Client: The site on my target, a CdiI immunity protein domain-containing protein, has a tryptophan in a loop beside a helix. I have a nanobody to work from.

The target is: MFGGAEEALLSYKKTETAQEQQEMIKEIQSLIDSSYNENELQRIILDDIDCNYYYPNEWSSSKDWLVHMLFILKNS

The starting nanobody is: QVQLVESGGGLVQAGGSLRLSCTASGRTSSIRLMAWFRQAPGKEREFLATVSWSSGSTYYMDSVKGRFTISRDKGKNTVYLQMDSLKPEDTAVYYCTALSLGYSYREYWGQGTQVTVSS

Consultant: All structures and binding effects here are computed by a model rather than measured. Numbering runs sequentially along each chain, without an antibody scheme. Each step is compared with the best design so far, the reference. We begin with your nanobody, which the model cannot place confidently on the target.

Client: Up, down or flat: binding after R32N in CDR1 and Y105S in CDR3?

Consultant: Down, as predicted. The swaps remove a positive charge and an aromatic ring, but neither design has a reliable pose, so contacts cannot explain the drop. The start remains the reference.

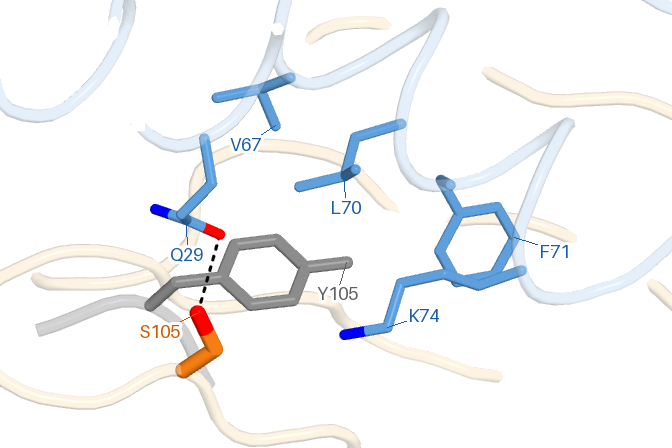
Y105S near target V67, L70 and F71, with the old side chain gray, the new one orange and target residues blue. Here and below, any dashes link polar atoms that lie close in one sampled model; only those that persist from model to model count as bonds in the text.

Client: With R32K, plus Y59F in CDR2, would the nanobody lose grip?

Consultant: No, its predicted grip tightens, and a confident pose appears. Binder K32 forms a salt bridge with target D64, while binder F59 rests against target E6, L10 and I72. Losing the hydroxyl plausibly suits that largely nonpolar patch, though the swaps share the credit. Both carry forward.

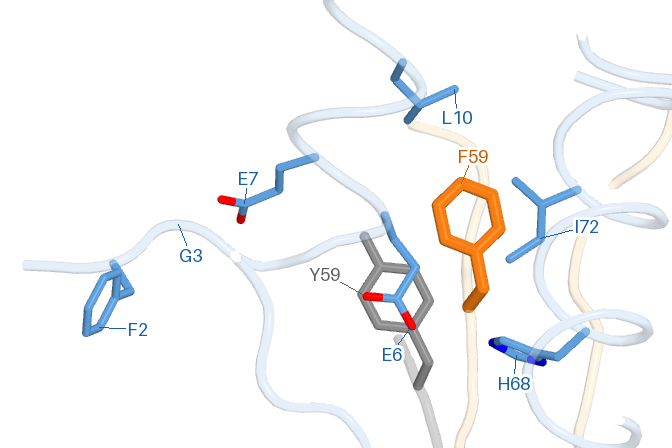
Y59F among target E6, L10, H68 and I72.

Client: Should I prioritize S54R in CDR2 with L99Y in CDR3?

Consultant: No, predicted binding falls. In the reference, binder S54 hydrogen-bonds to target D64, and binder L99 just grazes target V67 and F71. The variant has no dependable pose. Arginine might seem a natural partner for aspartate, but either larger side chain could crowd the interface. Neither stays.

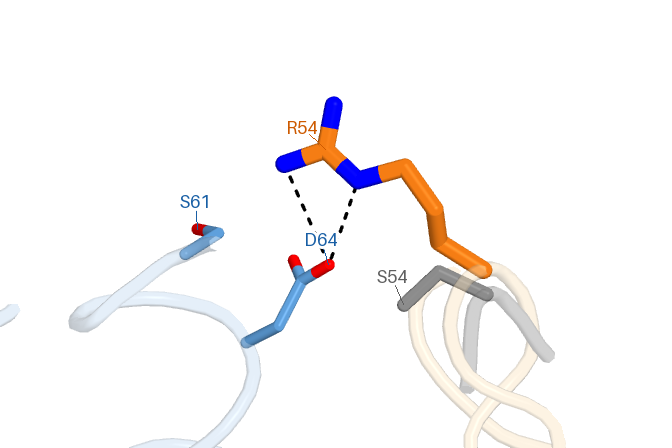
S54R beside target S61 and D64.

Client: Summarise the consequence of L33A in CDR1 with Y105T.

Consultant: Greatly reduced binding is predicted, so we drop the pair. Binder L33 lies against target F71 in the reference, while binder Y105 has no lasting contact. With both shortened, the model cannot settle on a pose, and this step alone cannot divide the blame.

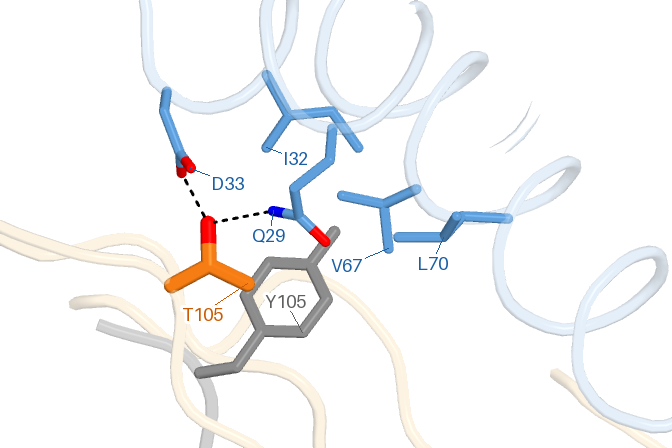
Y105T near target I32, V67 and L70.

Client: Would Y105H compromise the hold?

Consultant: Unlikely; the predicted hold stays about the same. Neither ring touches the target steadily, which may explain the tolerance. Elsewhere, binder L33 and T50 pick up target H68, and binder L101 picks up target V67, without a net benefit. The reference keeps its tyrosine.

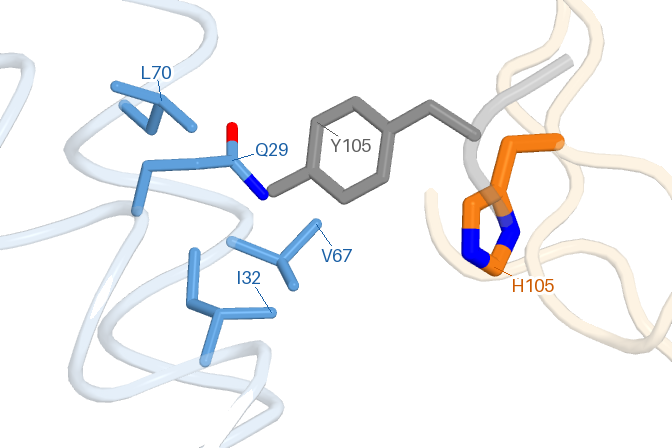
Y105H near target Q29, I32, V67 and L70.

Client: Which way does binding go with S52F in CDR2, F59Y and Y105F?

Consultant: Down in the prediction, and the pose becomes uncertain. Binder S52 sits against the target's loop tryptophan, W59, where a phenyl ring may not fit. F59Y also returns a hydroxyl to the position facing target L10 and I72, and binder Y105 has no steady contact to lose. The causes are entangled, and all three are discarded.

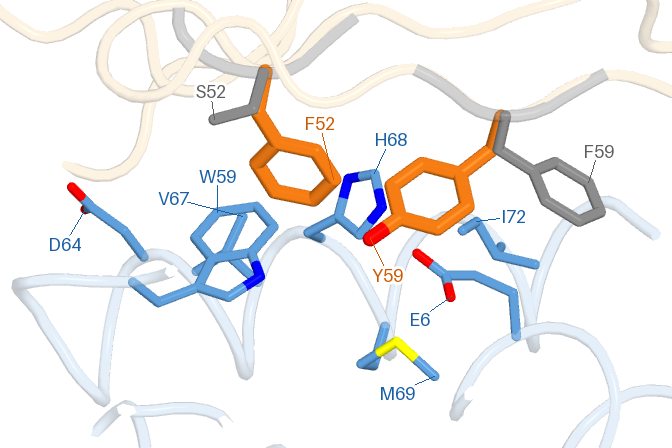
F59Y and S52F laid onto the earlier design's pose, near target E6, W59, H68 and I72.

Client: Would L33A on its own loosen the grip?

Consultant: Yes, the modelled grip loosens and the pose is no longer trustworthy. Alanine is probably too short to reach the target helix, where leucine meets F71. The drop is smaller than with Y105T included, hinting that the threonine adds a cost of its own. The reference stands.

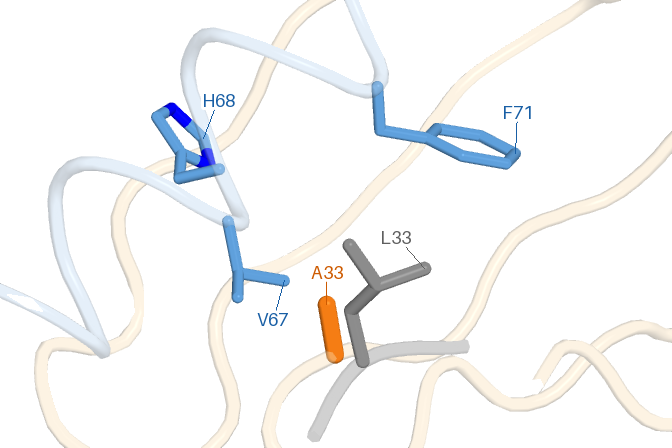
L33A facing target V67, H68 and F71.

Client: Is F59Y with L99N worth prioritizing?

Consultant: No, computed binding falls, and the nanobody shifts. Binder Y59 leaves target E6, L10 and I72 for target W59. Binder N99 touches target V67 and F71, and binder K32 and L33 find new contacts along that helix, but binder L33, A35 and F47 all lose target F71. Uncovering that hydrophobic ring is a plausible cost. We keep neither swap.

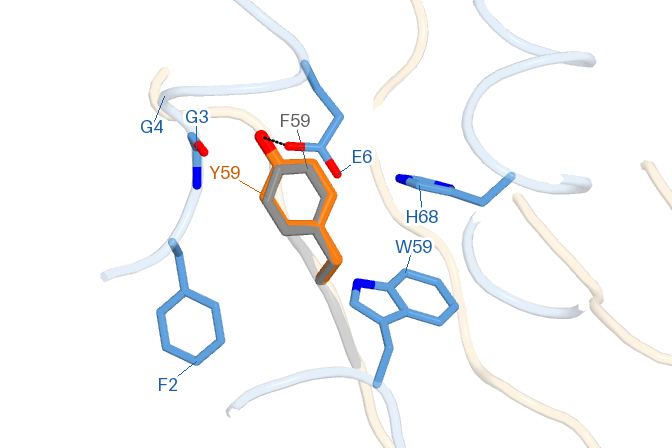
F59Y with the old binder laid onto the new pose, near target F2, E6, W59 and H68.

Client: What is the consequence of L33V with F59L?

Consultant: Sharply reduced predicted binding, with no convincing pose. Both positions stay hydrophobic but shrink. Valine may fall short of target F71, and leucine may cover target E6, L10 and I72 less well than a flat ring. The reference is unchanged.

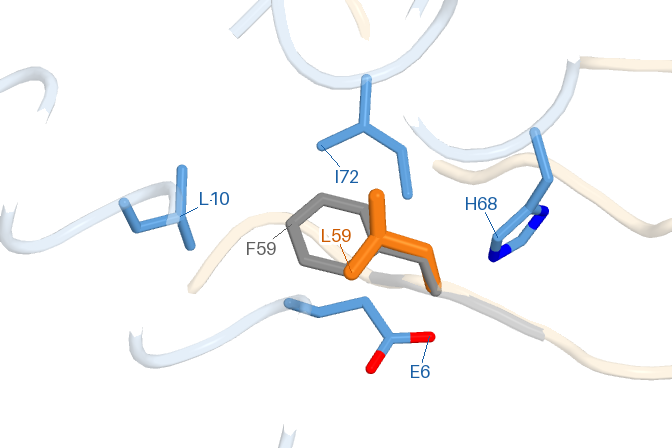
F59L laid onto the earlier design's pose, near target E6, L10 and I72.

Client: Would L99R compromise the hold?

Consultant: Yes, severely, in the prediction, and the model no longer places the binder with confidence. The leucine only brushes target V67 and F71, so lost packing seems an insufficient explanation. More likely, a long, charged side chain is unwelcome against these nonpolar residues. We reject it.

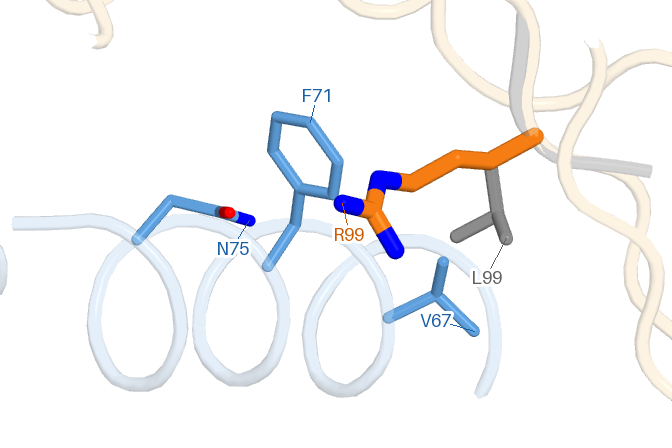
L99R laid onto the earlier design's pose, near target V67, F71 and N75.

Client: Up, down or flat for S55N and S57I, both in CDR2?

Consultant: Up, the model predicts. Both serines touch target W59, and both replacements keep that contact. Binder N55 adds a hydrogen bond to the backbone of target E58, while binder I57 also reaches target F2. Farther away, binder L33 gains target V67 and binder L101 gains target I32. An amide for the loop backbone and a hydrocarbon for the aromatic rings make chemical sense, and the pair enters the reference.

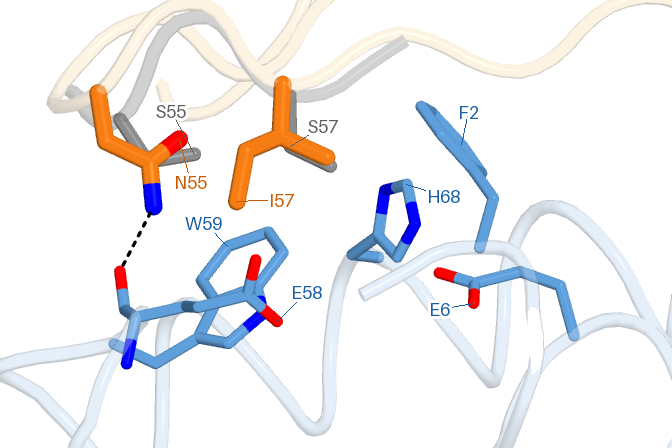
S57I and S55N near target F2, E58 and W59.

Client: Would the L99V variant lose grip?

Consultant: No, its grip is expected to tighten. In the current reference, the leucine touches only target V67; valine touches both V67 and F71. Binder T50 also gains target I72, and binder E107 forms a salt bridge with target K74. A compact nonpolar residue seems to let the surfaces settle together, which fits the setbacks in variants carrying tyrosine, asparagine or arginine here. V99 carries forward.

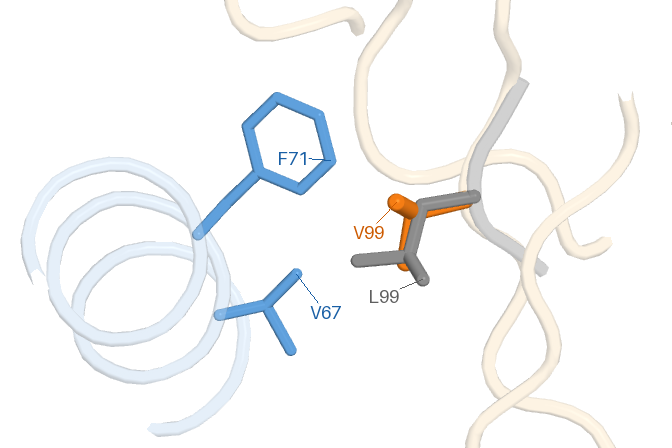
L99V against target V67 and F71.

Client: Should I prioritize N55D and T58A in CDR2 with L101F in CDR3?

Consultant: No, predicted binding falls. Binder D55 hydrogen-bonds to target S60, giving up the asparagine's contacts with target E58 and W59. Binder A58 loses the threonine's faint touch on target E6. Binder F101 keeps target I32 but loses K63, and binder V99 slips off target V67. Thinner packing at both loop and helix may be responsible. None is kept.

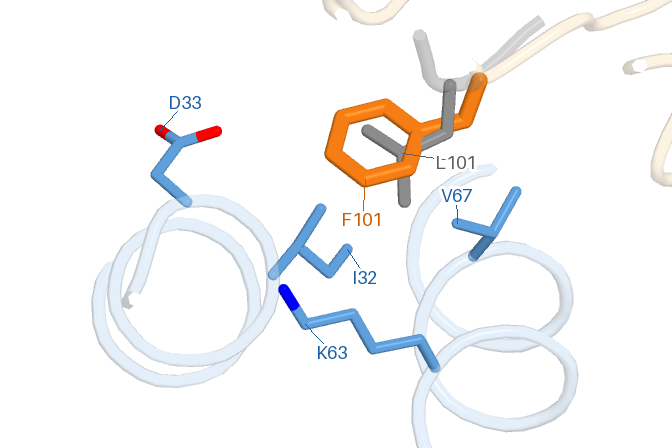
L101F near target I32, K63 and V67.

Client: Summarise the effect of L33E with T97I and R106Y, the latter two in CDR3.

Consultant: Greatly enhanced binding is predicted. Binder 33 trades packing on target V67 and F71 for packing and a hydrogen bond with target H68, so it need not be hydrophobic. Binder I97 lies against target F71, which threonine hardly reaches. Neither residue at binder 106 makes a steady contact. Target E6 gains a hydrogen bond from the backbone of binder Y60 and a salt bridge with binder K65, and binder E107 reaches target F71. Giving the histidine a polar partner and the phenylalanine a nonpolar one plausibly helps, but no swap is isolated. All three join the reference.

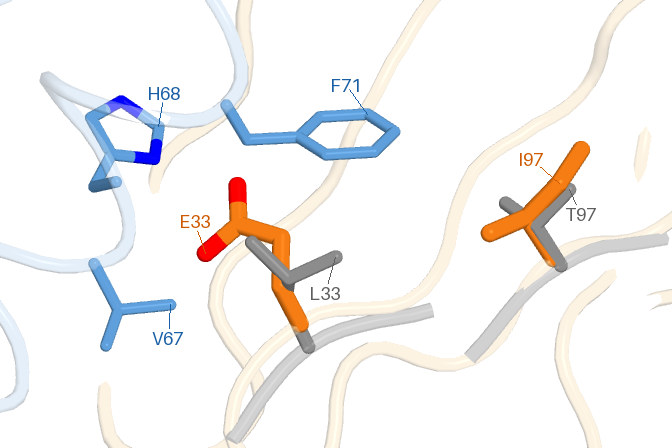
L33E and T97I beside target V67, H68 and F71.

Client: Would E33Y with Y105T compromise the hold?

Consultant: Yes, the predicted hold weakens greatly. Binder Y33 spreads over target V67, H68 and F71 but lacks the glutamate's hydrogen bond, although binder T50 now forms one to H68. Binder Y105 rests on target L70 in this reference, and threonine loses that contact. Binder S54 also loses its bond to target D64, and binder F47 leaves target S76. Broader packing at position 33 apparently cannot offset these losses, so the reference stands.

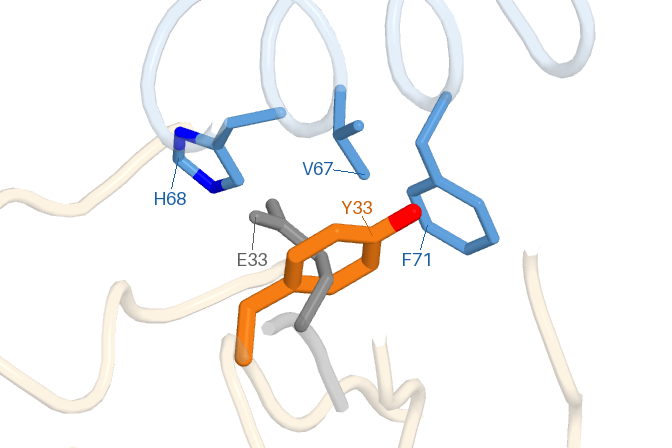
E33Y against target V67, H68 and F71.

Client: Up, down or flat after I57V and I97V?

Consultant: Far down in the prediction. Each swap removes just one methyl group. Binder V57 still touches target E58 and W59 and adds F2, while binder V97 still touches target F71. The contacts do not explain so large a fall, though a looser fit is possible. Both isoleucines stay.

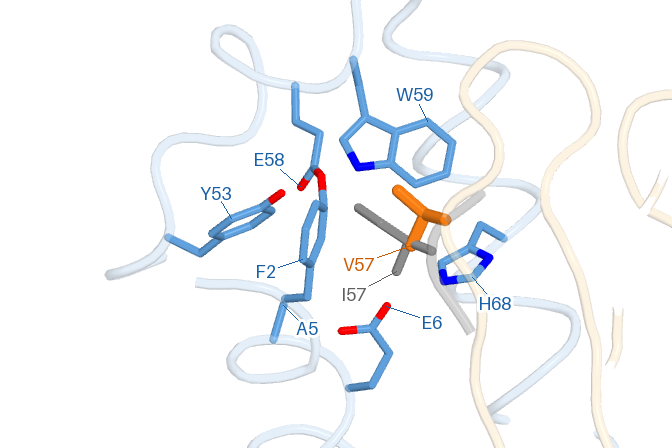
I57V near target F2, E58 and W59.

Client: Would F59I with L101I cost grip?

Consultant: Yes, a great deal of predicted grip. Binder I59 keeps target E6 and I72 but exchanges L10 for H68. Binder I101 keeps target V67 and loses I32 and K63. New contacts from binder F47 and S52 come with losses for binder T50, S54 and V99. Isoleucine branches close to the backbone and may lack the reach needed at either position. We discard both.

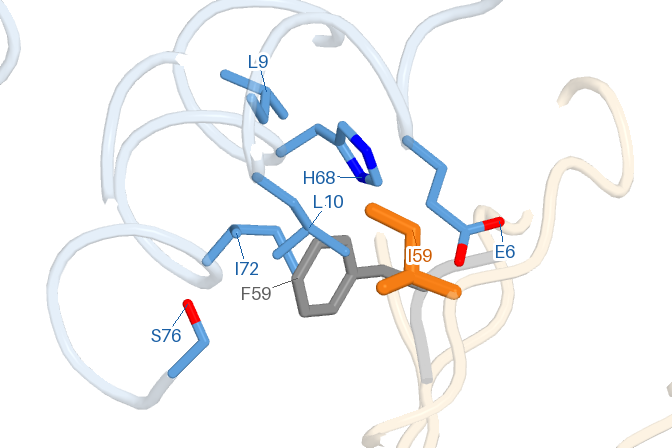
F59I among target E6, L10, H68 and I72.

Client: Should I prioritize L101M with Y105F?

Consultant: No, computed binding falls steeply. Of the leucine's target partners, I32, K63 and V67, binder M101 retains only I32. Binder F105 keeps target L70 and adds V67, but binder E107 loses both target F71 and its salt bridge to K74. These mild-looking swaps seem to unsettle CDR3, and neither carries forward.

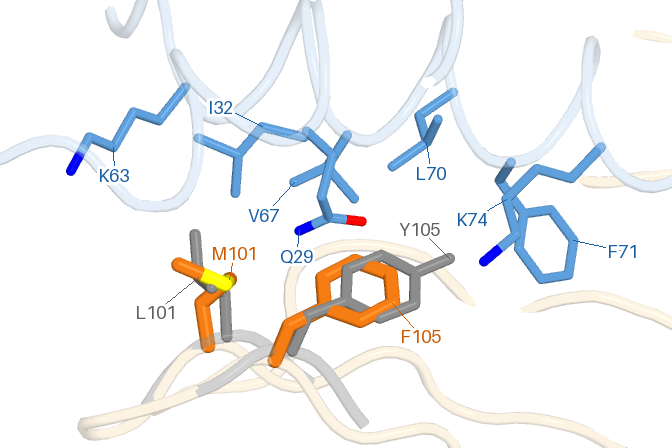
Y105F and L101M near target I32, K63, V67, L70 and K74.

Client: Summarise the consequence of S52K with Y105H.

Consultant: Much weaker predicted binding, with no credible pose, so the reference holds. Binder S52 and Y105 touch target W59 and L70 respectively. Since histidine at 105 is tolerated earlier, suspicion falls on the long lysine beside the tryptophan. That earlier reference has no steady contact at 105, however, so the histidine may matter now.

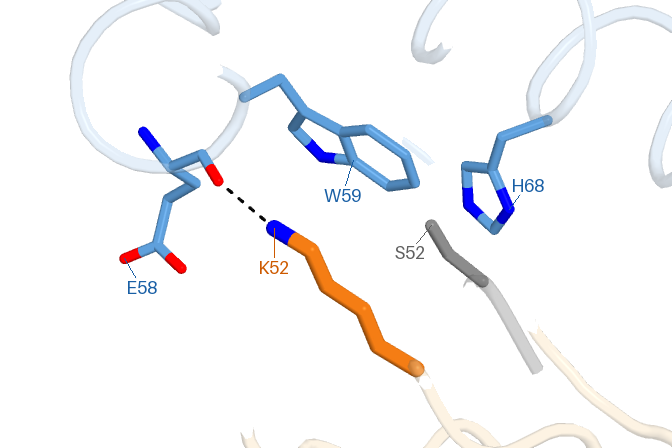
S52K near target E58, W59 and H68.

Client: Which design comes out best overall?

Consultant: The one carrying R32K, L33E, S55N, S57I, Y59F, T97I, L99V and R106Y. It has a confidently modelled interface and is predicted to bind far better than the start.

Its sequence is: QVQLVESGGGLVQAGGSLRLSCTASGRTSSIKEMAWFRQAPGKEREFLATVSWSNGITFYMDSVKGRFTISRDKGKNTVYLQMDSLKPEDTAVYYCIAVSLGYSYYEYWGQGTQVTVSS

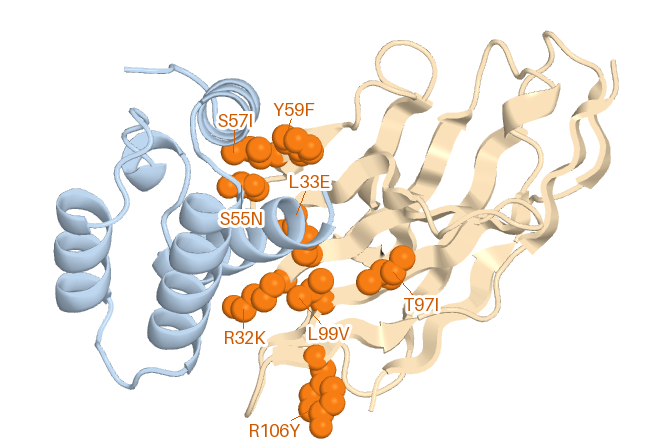
The whole final complex, with the target pale blue, the binder pale orange and side chains that differ from the start as orange spheres.

Client: What does this target want from a binder?

Consultant: The predictions favor a close, mostly nonpolar wrap around target F71, supplied by binder A35, T50, I97 and V99 with framework F37 and F47. Binder V99 and L101 cover neighboring target V67, L101 extends to target I32 and K63, and binder Y105 meets target L70. They also favor phenylalanine at binder 59 against target L10 and I72, and binder S52, N55 and I57 around target W59.

The favored polar pairings are binder E33 with target H68, binder K32 and S54 with target D64, binder K65 with target E6, and binder E107 with target K74.

The clearest things to avoid are arginine at binder 99 and alanine at 33. With less certainty, because those swaps come in groups, the predictions discourage large side chains at binder 52 and 54, smaller ones at 57, 97 and 105, and replacing F59 or L101. Around these hydrophobic patches, they favor a precise shape over simply adding nonpolar bulk.